# A minibinder against the ribonuclease P protein component

The target was the ribonuclease P protein component from Alteromonadales.

Target sequence: MFDNATPAVSPSFTVLARKNTLSTPRLGITLAKKRIRKAHDRNRLKRLVRESFRHKQHNLPNVDIIVIGKSGADNLSNQEVFATLDKLWKKLNKRCGNS

Starting binder sequence: EDDYELTEEEIKPILKEQFIFLISFEFDEYLEEMKEKGEDLTEKEIFKLFKPEMIDIFEDLAEEVGLDPEEIDEFFDEVRAAR

Modelled complex:
């Protein structure tokens, strides 16, 4: 219950993790309507986060992962979102175990 | 295939657990700093100094992640009660 990793933080996203009892990571996405106001932008960001997660999931620890989209995330291009998420996945791996 | 995704009902308790963990972690670090400074205060007295210094930071984070900032006071109380 209390085996939590320190959050991986960037200006546009925060990634939280909680140890799970499964043999695979799971993904949650939180994009507050007050912070990212256009539905199209929220749908785009969700799609990009899911795509990035699916590409990396076999290299991630067995944790439940919450990706939090912060103010300004909607201003990032697709490439910038992927680059940011890749750095956050690396930070998560480092904090949950040695890669 | 979306068997890897958490529902909103699953996300909320994880966020709560993470906040409680982070508050407790920050308080442990605050305790160590107070001991290094030679403060002769009880843990309860030190928590009374800690809470007002940190609660705004956690309320701001709660707002960013879509949690009600008013819940943060309860999270601090839970951390205090566990000690």

All structures and binding outcomes described here were predicted by computer, and none was measured.

## The binder's helices

The first variant carried K51R, in helix 2 of the binder. The starting design could not be placed reliably on the target, so the contacts of Lys51 were unknown. The mutation tended to leave predicted binding alone and was not kept. Arg51 made no consistent contact with the target, which may be why exchanging one positive side chain for another mattered little.

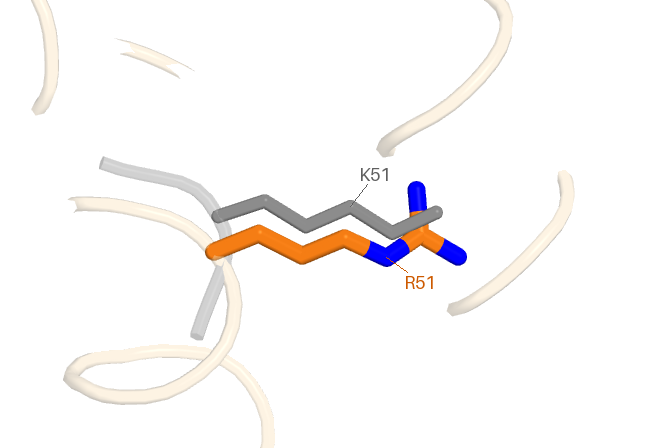
The K51R site, with the old side chain in gray and the new one in orange; target residues, blue in the close-ups, are too distant to appear here. Here and below, any dashes link polar atoms that lie close in one sampled model; a bond that most other predictions lack is treated as absent in the text.

F21P+E26N changed two residues of helix 1 in the same starting design, again with no earlier contacts to compare. When the pair was evaluated, the prediction was favorable, and this variant became the working design. Pro21 lay against target Phe2, and Asn26 against target Val9. Proline restricts the backbone and may have reshaped the helix to suit the target, but neither mutation was tried alone.

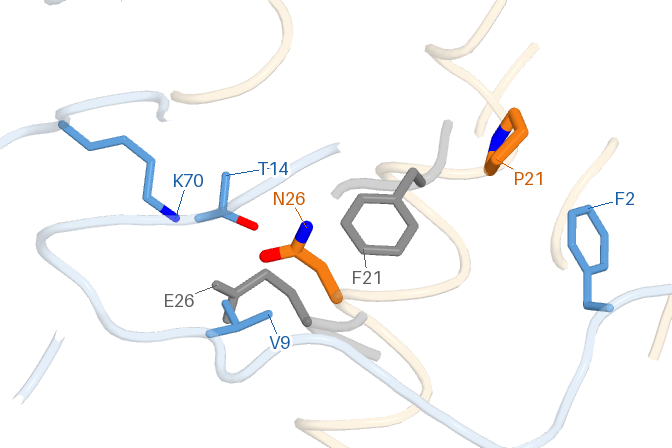
F21P+E26N, with the old binder superimposed on the new pose, near target Phe2, Val9, Thr14 and Lys70.

F25E replaced a helix 1 ring that rested on target Pro7 and Arg95. The expected effect on affinity was detrimental, so Phe25 stayed. Glu25 touched target Pro7 and Val9 and formed a salt bridge with Arg95, while binder Asp56 gained contact with target Arg35. Placing a charge against nonpolar side chains probably cost more than the salt bridge returned.

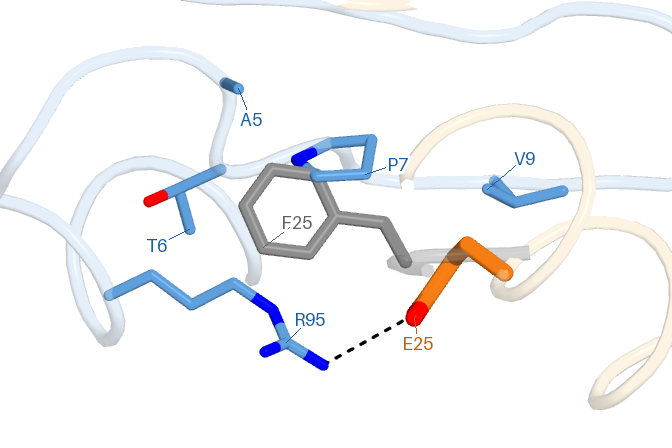
F25E beside target Pro7, Val9 and Arg95.

I57F enlarged a helix 2 residue that leaned on target Lys70. Predicted binding moved upward, and the mutation joined the working design. Phe57 kept that contact and also reached target Ile68, although binder Tyr4 lost its packing against target Leu27. The ring likely covered more of the nonpolar surface formed by the target's isoleucine and the hydrocarbon part of its lysine.

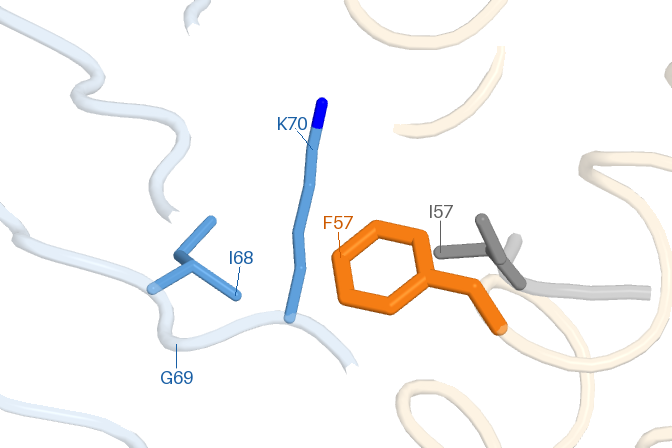
I57F beside target Ile68, Gly69 and Lys70.

## The binder's loop and the contacts at target Pro7, Lys34 and Arg35

Y4F+F25L altered Tyr4, a loop residue joined to target Leu27 by a hydrogen bond between backbones, and Phe25, which lay on target Pro7 and Arg95. Carrying both, the binder was predicted to attach about as firmly as before, and neither was kept. Phe4 preserved the hydrogen bond and packed against target Leu27 and Phe53, while Leu25 touched only Pro7. A gain and a loss may have cancelled, or both may have been unimportant.

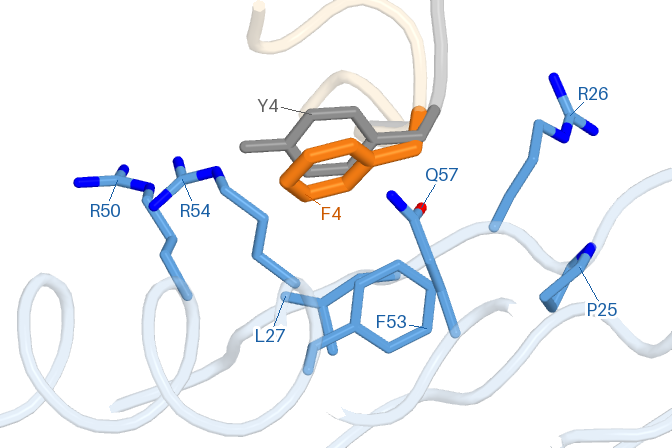
Y4F near target Leu27, Arg50, Phe53 and Arg54.

D56G removed a helix 2 side chain that only grazed target Arg35. The computed verdict was neutral for binding, and Asp56 remained. The backbone of Gly56 formed a hydrogen bond with that arginine, and binder Asp60 gained a salt bridge with target Lys34. Glycine's low preference for helices may have offset these additions.

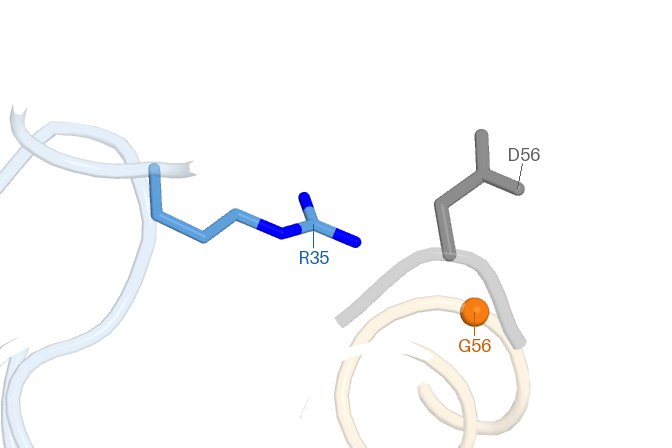
D56G beside target Arg35.

F25L+E63M again replaced the ring on target Pro7 and Arg95, this time along with a helix 2 glutamate that formed a salt bridge with target Lys34. The pair tended to leave modelled binding where it was and was set aside. Leu25 touched target Ala5 and Pro7, and Met63 scarcely reached Lys34. Binder Asp60 took over the salt bridge to that lysine, which may have cushioned the loss.

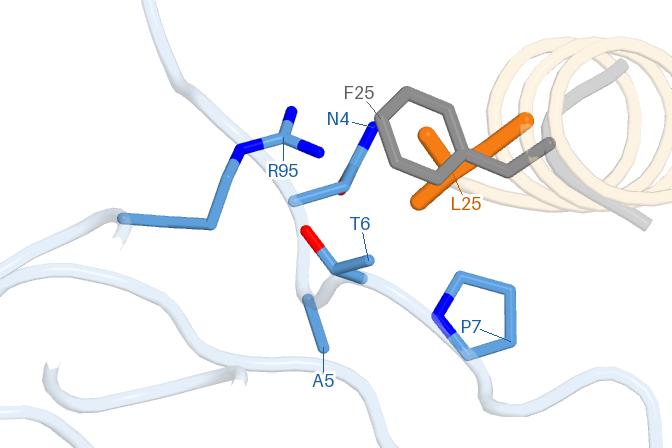
F25L near target Ala5, Pro7 and Arg95.

## Helix 1 and the target's N-terminal strands

Q18N+E29F changed Gln18, which contacted target Ala5 and Leu16, and Glu29, which touched target Val9 and formed a salt bridge with Arg95. On evaluation, the computed call was favorable, and both mutations were carried forward. Asn18 retained the Leu16 contact, while Phe29 spread across target Val9, Ser10 and Pro11. Binder Phe25 also reached target Leu16, and binder Phe57 reached target Arg35. A ring plausibly suited the valine and proline better than a charge did, though its share of the gain could not be separated from that of Q18N.

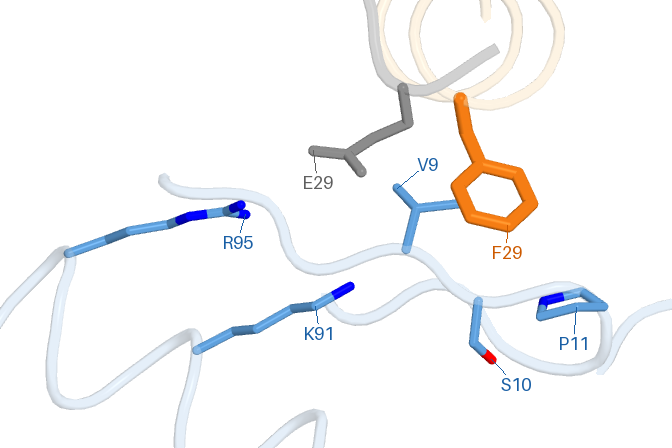
E29F near target Val9, Ser10, Pro11 and Arg95.

N26E+K35R restored the starting glutamate at position 26, where the asparagine by now formed hydrogen bonds with target Thr14 and Lys70. It also replaced binder Lys35, which had no lasting contact with the target. The predicted effect on affinity was beneficial, and the pair entered the working design. Glu26 kept the bond to target Thr14, packed against Val9 and Lys70, and formed a salt bridge with that lysine. The binder's new Arg35 found no stable partner.

Elsewhere, binder Tyr4 shifted its packing from target Thr24 to Leu27, Phe53 and Arg54, and the contacts just gained by binder Phe25 and Phe57 disappeared. The new charge pair was the likeliest source of the improvement, although no variant isolated it.

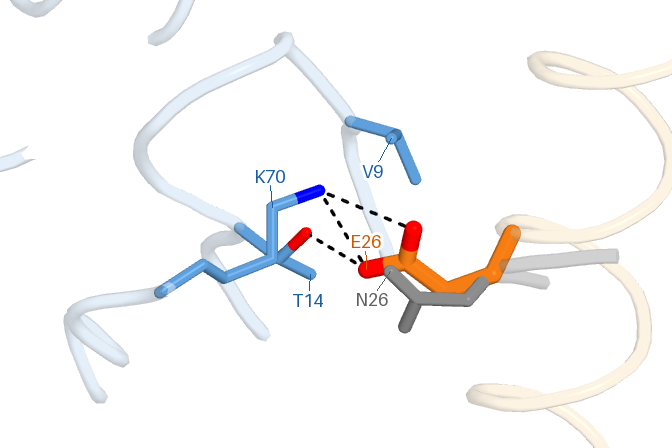
N26E among target Val9, Thr14 and Lys70.

## The target's sheet around Gly28 and Ile66

L6I changed a loop leucine that nestled against target Arg26, Leu27, Gly28 and Asp64, with its backbone hydrogen-bonded to that of Leu27. The direction of predicted binding was downward, and Leu6 was retained. Ile6 made all the same contacts, and the only loss was a distant one between binder Pro21 and target Pro7. The local contacts did not explain the result, though a side chain branching next to the backbone may have fitted less comfortably.

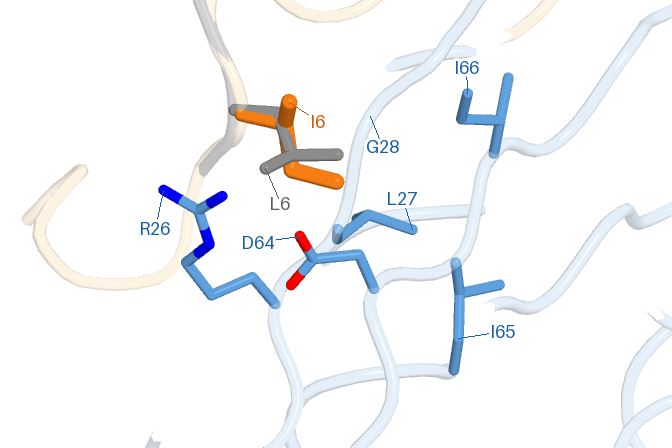
L6I against target Arg26, Leu27, Gly28 and Asp64.

L6V+L15I changed the same loop leucine together with Leu15, which lay on target Thr30, Ile66 and Ile68. With these mutations, the binder was expected to attach far less firmly, and both were discarded. Val6 kept the leucine's contacts and added target Ile66, but Ile15 held only Thr30. Binder Tyr4 also lost its packing against target Leu27 and Arg54, and binder Asn18 parted from target Leu16. Withdrawal of position 15 from the two target isoleucines probably hurt, but valine branches as isoleucine does, so L6V may have contributed too.

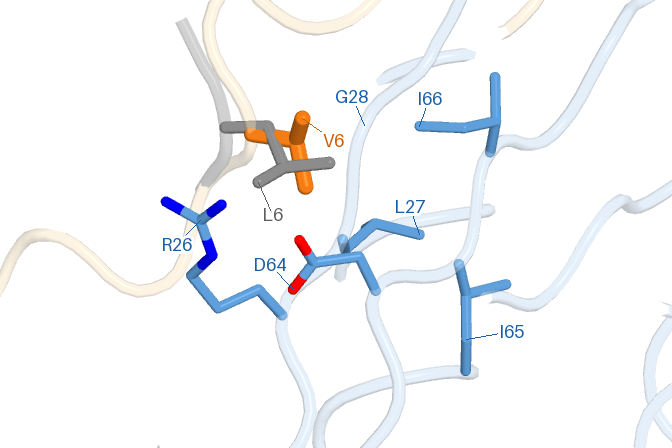
L6V near target Arg26, Leu27, Gly28, Asp64 and Ile66.

I11M put a longer, flexible side chain where Ile11 met target Gly28 and Ile66. The modelled verdict was neutral, and the working design stood. Met11 kept both partners and added target Ile29. Binder Asn18 gained target Ala5, while binder Leu15 lost target Thr30. Nonpolar packing seemed to have been redistributed without a net benefit.

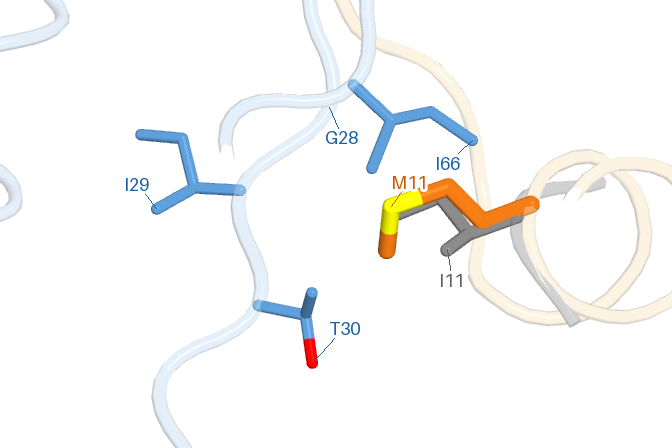
I11M against target Gly28, Ile29, Thr30 and Ile66.

E17Q removed the charge from a helix 1 residue that only brushed target Arg18. It tended to make little difference to predicted binding and was not adopted. Gln17 was just as marginal a contact, suggesting that the opposite charges had been too loosely paired to matter.

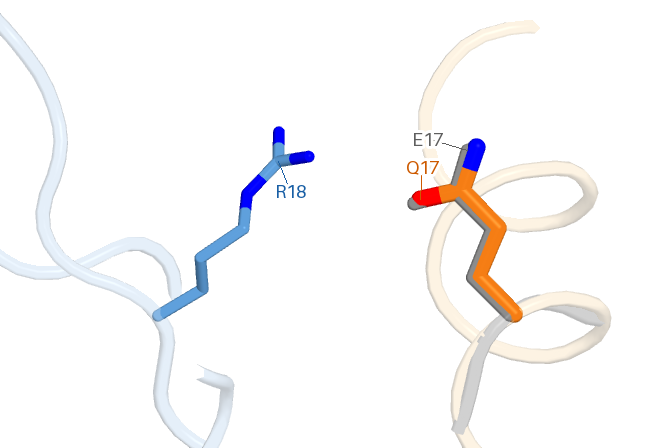
E17Q near target Arg18.

D3P replaced a loop aspartate at the very edge of contact with target Arg26. The prediction came back neutral, so Asp3 stayed. Pro3 hardly met the arginine either, while binder Tyr4 moved its packing from target Leu27, Phe53 and Arg54 back to Thr24. The exact resting place of that tyrosine ring appeared to count for little.

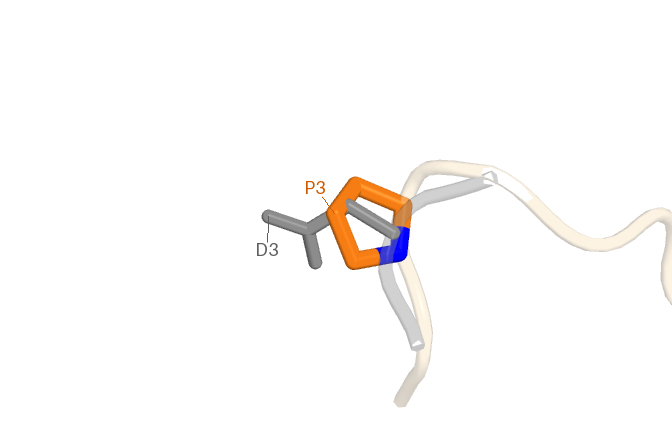
The D3P site, with no target residue near enough to be drawn.

## The target's basic side chains and Pro7

D60M replaced a helix 2 aspartate that touched target Lys34 and formed a salt bridge with target Arg35. Its computed effect on affinity was detrimental, and it was dropped. Met60 lay against both residues but could not pair with their charges. The backbone hydrogen bond from binder Asp56 to target Arg35 also went, as did the contacts of binder Tyr4 and Pro21 with target Arg54 and Pro7, respectively. This positive loop of the target probably needed an acidic partner more than extra nonpolar surface.

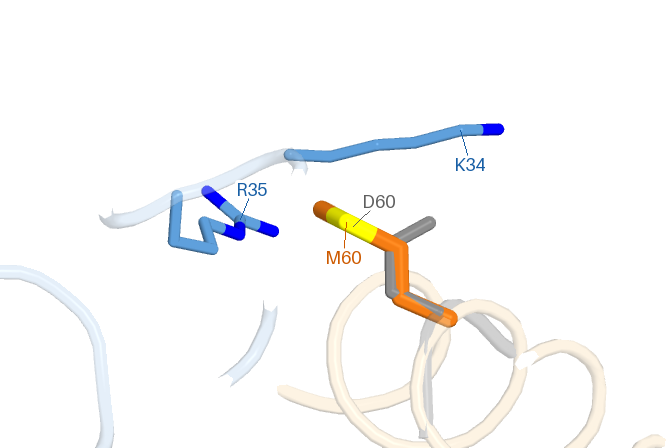
D60M beside target Lys34 and Arg35.

E10L put leucine in place of a helix 1 glutamate that formed a salt bridge with target Arg26. Expected binding moved downward, and Glu10 was kept. Leu10 made only glancing contact with the arginine, and packing was lost between binder Tyr4 and target Leu27 and between binder Pro21 and target Pro7. The likely cause was the loss of a charge pair with nothing to replace it.

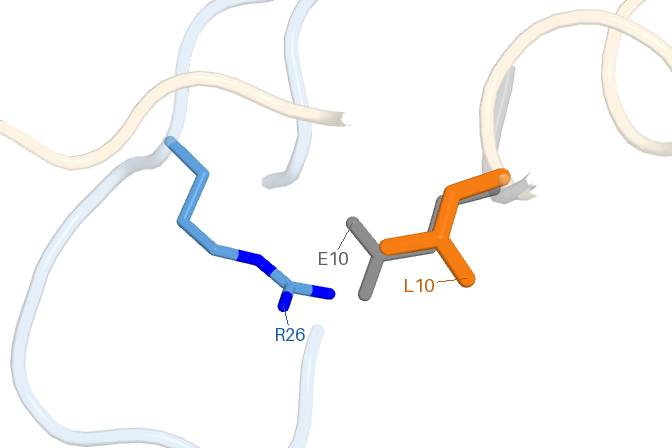
E10L beside target Arg26.

F25A cut the side chain resting on target Pro7 and Arg95 down to a methyl group. Carrying it, the binder was predicted to attach more firmly, and the mutation was kept. Ala25 still touched target Pro7 but no longer reached Arg95, and binder Pro21 and Leu22 both lost contact with Pro7. These losses did not explain the gain, though a small nonpolar residue may have let helix 1 settle with less crowding.

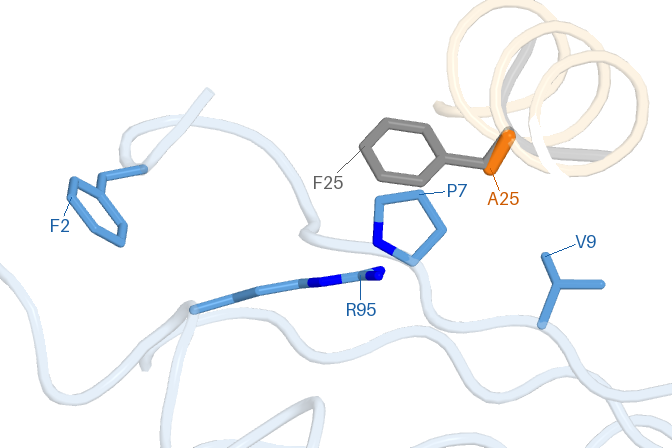
F25A near target Phe2, Pro7, Val9 and Arg95.

## The whole interface

The F25A variant was the best design overall, with a confidently modelled interface and far better predicted binding than the start. It carried Q18N+F21P+F25A+E29F+K35R+I57F, position 26 having returned to glutamate.

Final binder sequence: EDDYELTEEEIKPILKENFIPLISAEFDFYLEEMREKGEDLTEKEIFKLFKPEMIDFFEDLAEEVGLDPEEIDEFFDEVRAAR

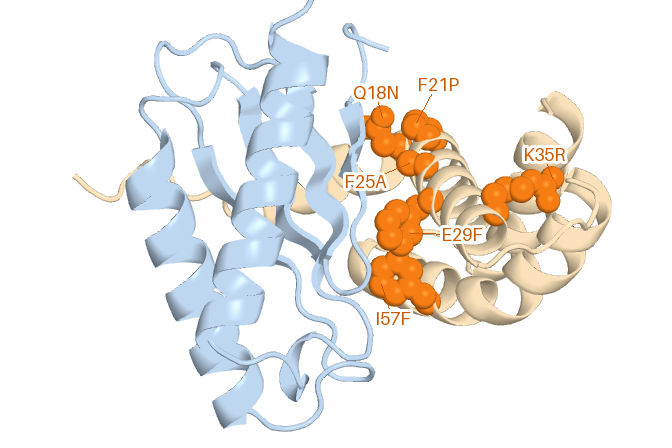
The final complex, with the target in pale blue, the binder in pale orange and the side chains that differ from the start as orange spheres.

The predictions favored a binder that laid nonpolar side chains across the target's strands. In the binder's loop, Tyr4 and Leu6 formed backbone hydrogen bonds with target Leu27, and leucine was the preferred side chain at position 6. Binder Ile11, Ile14, Leu15, Asn18 and Leu22 together covered target Gly28, Ile66, Ile68 and Leu16. Phenylalanine suited binder position 57, against target Ile68 and Lys70, and probably position 29, against target Val9 to Pro11. At binder position 25, beside target Pro7, alanine was favored, while leucine brought no gain in either pairing. The separate value of Q18N, F21P and K35R remained unknown.

Around this core, the predictions favored acidic residues that formed salt bridges: binder Glu10 with target Arg26, binder Asp60 with target Lys34 and Arg35, and probably binder Glu26 with target Lys70. Binder Glu5 and Glu63 also paired with target Arg50 and Lys34, respectively, but the first was never varied and the second appeared replaceable. The changes tried at binder positions 3, 17, 51 and 56 made little difference. The predictions argued against nonpolar replacements for the acids at positions 10 and 60, a negative charge at position 25, and side chains branched next to the backbone at position 6, most strongly in the combination L6V+L15I.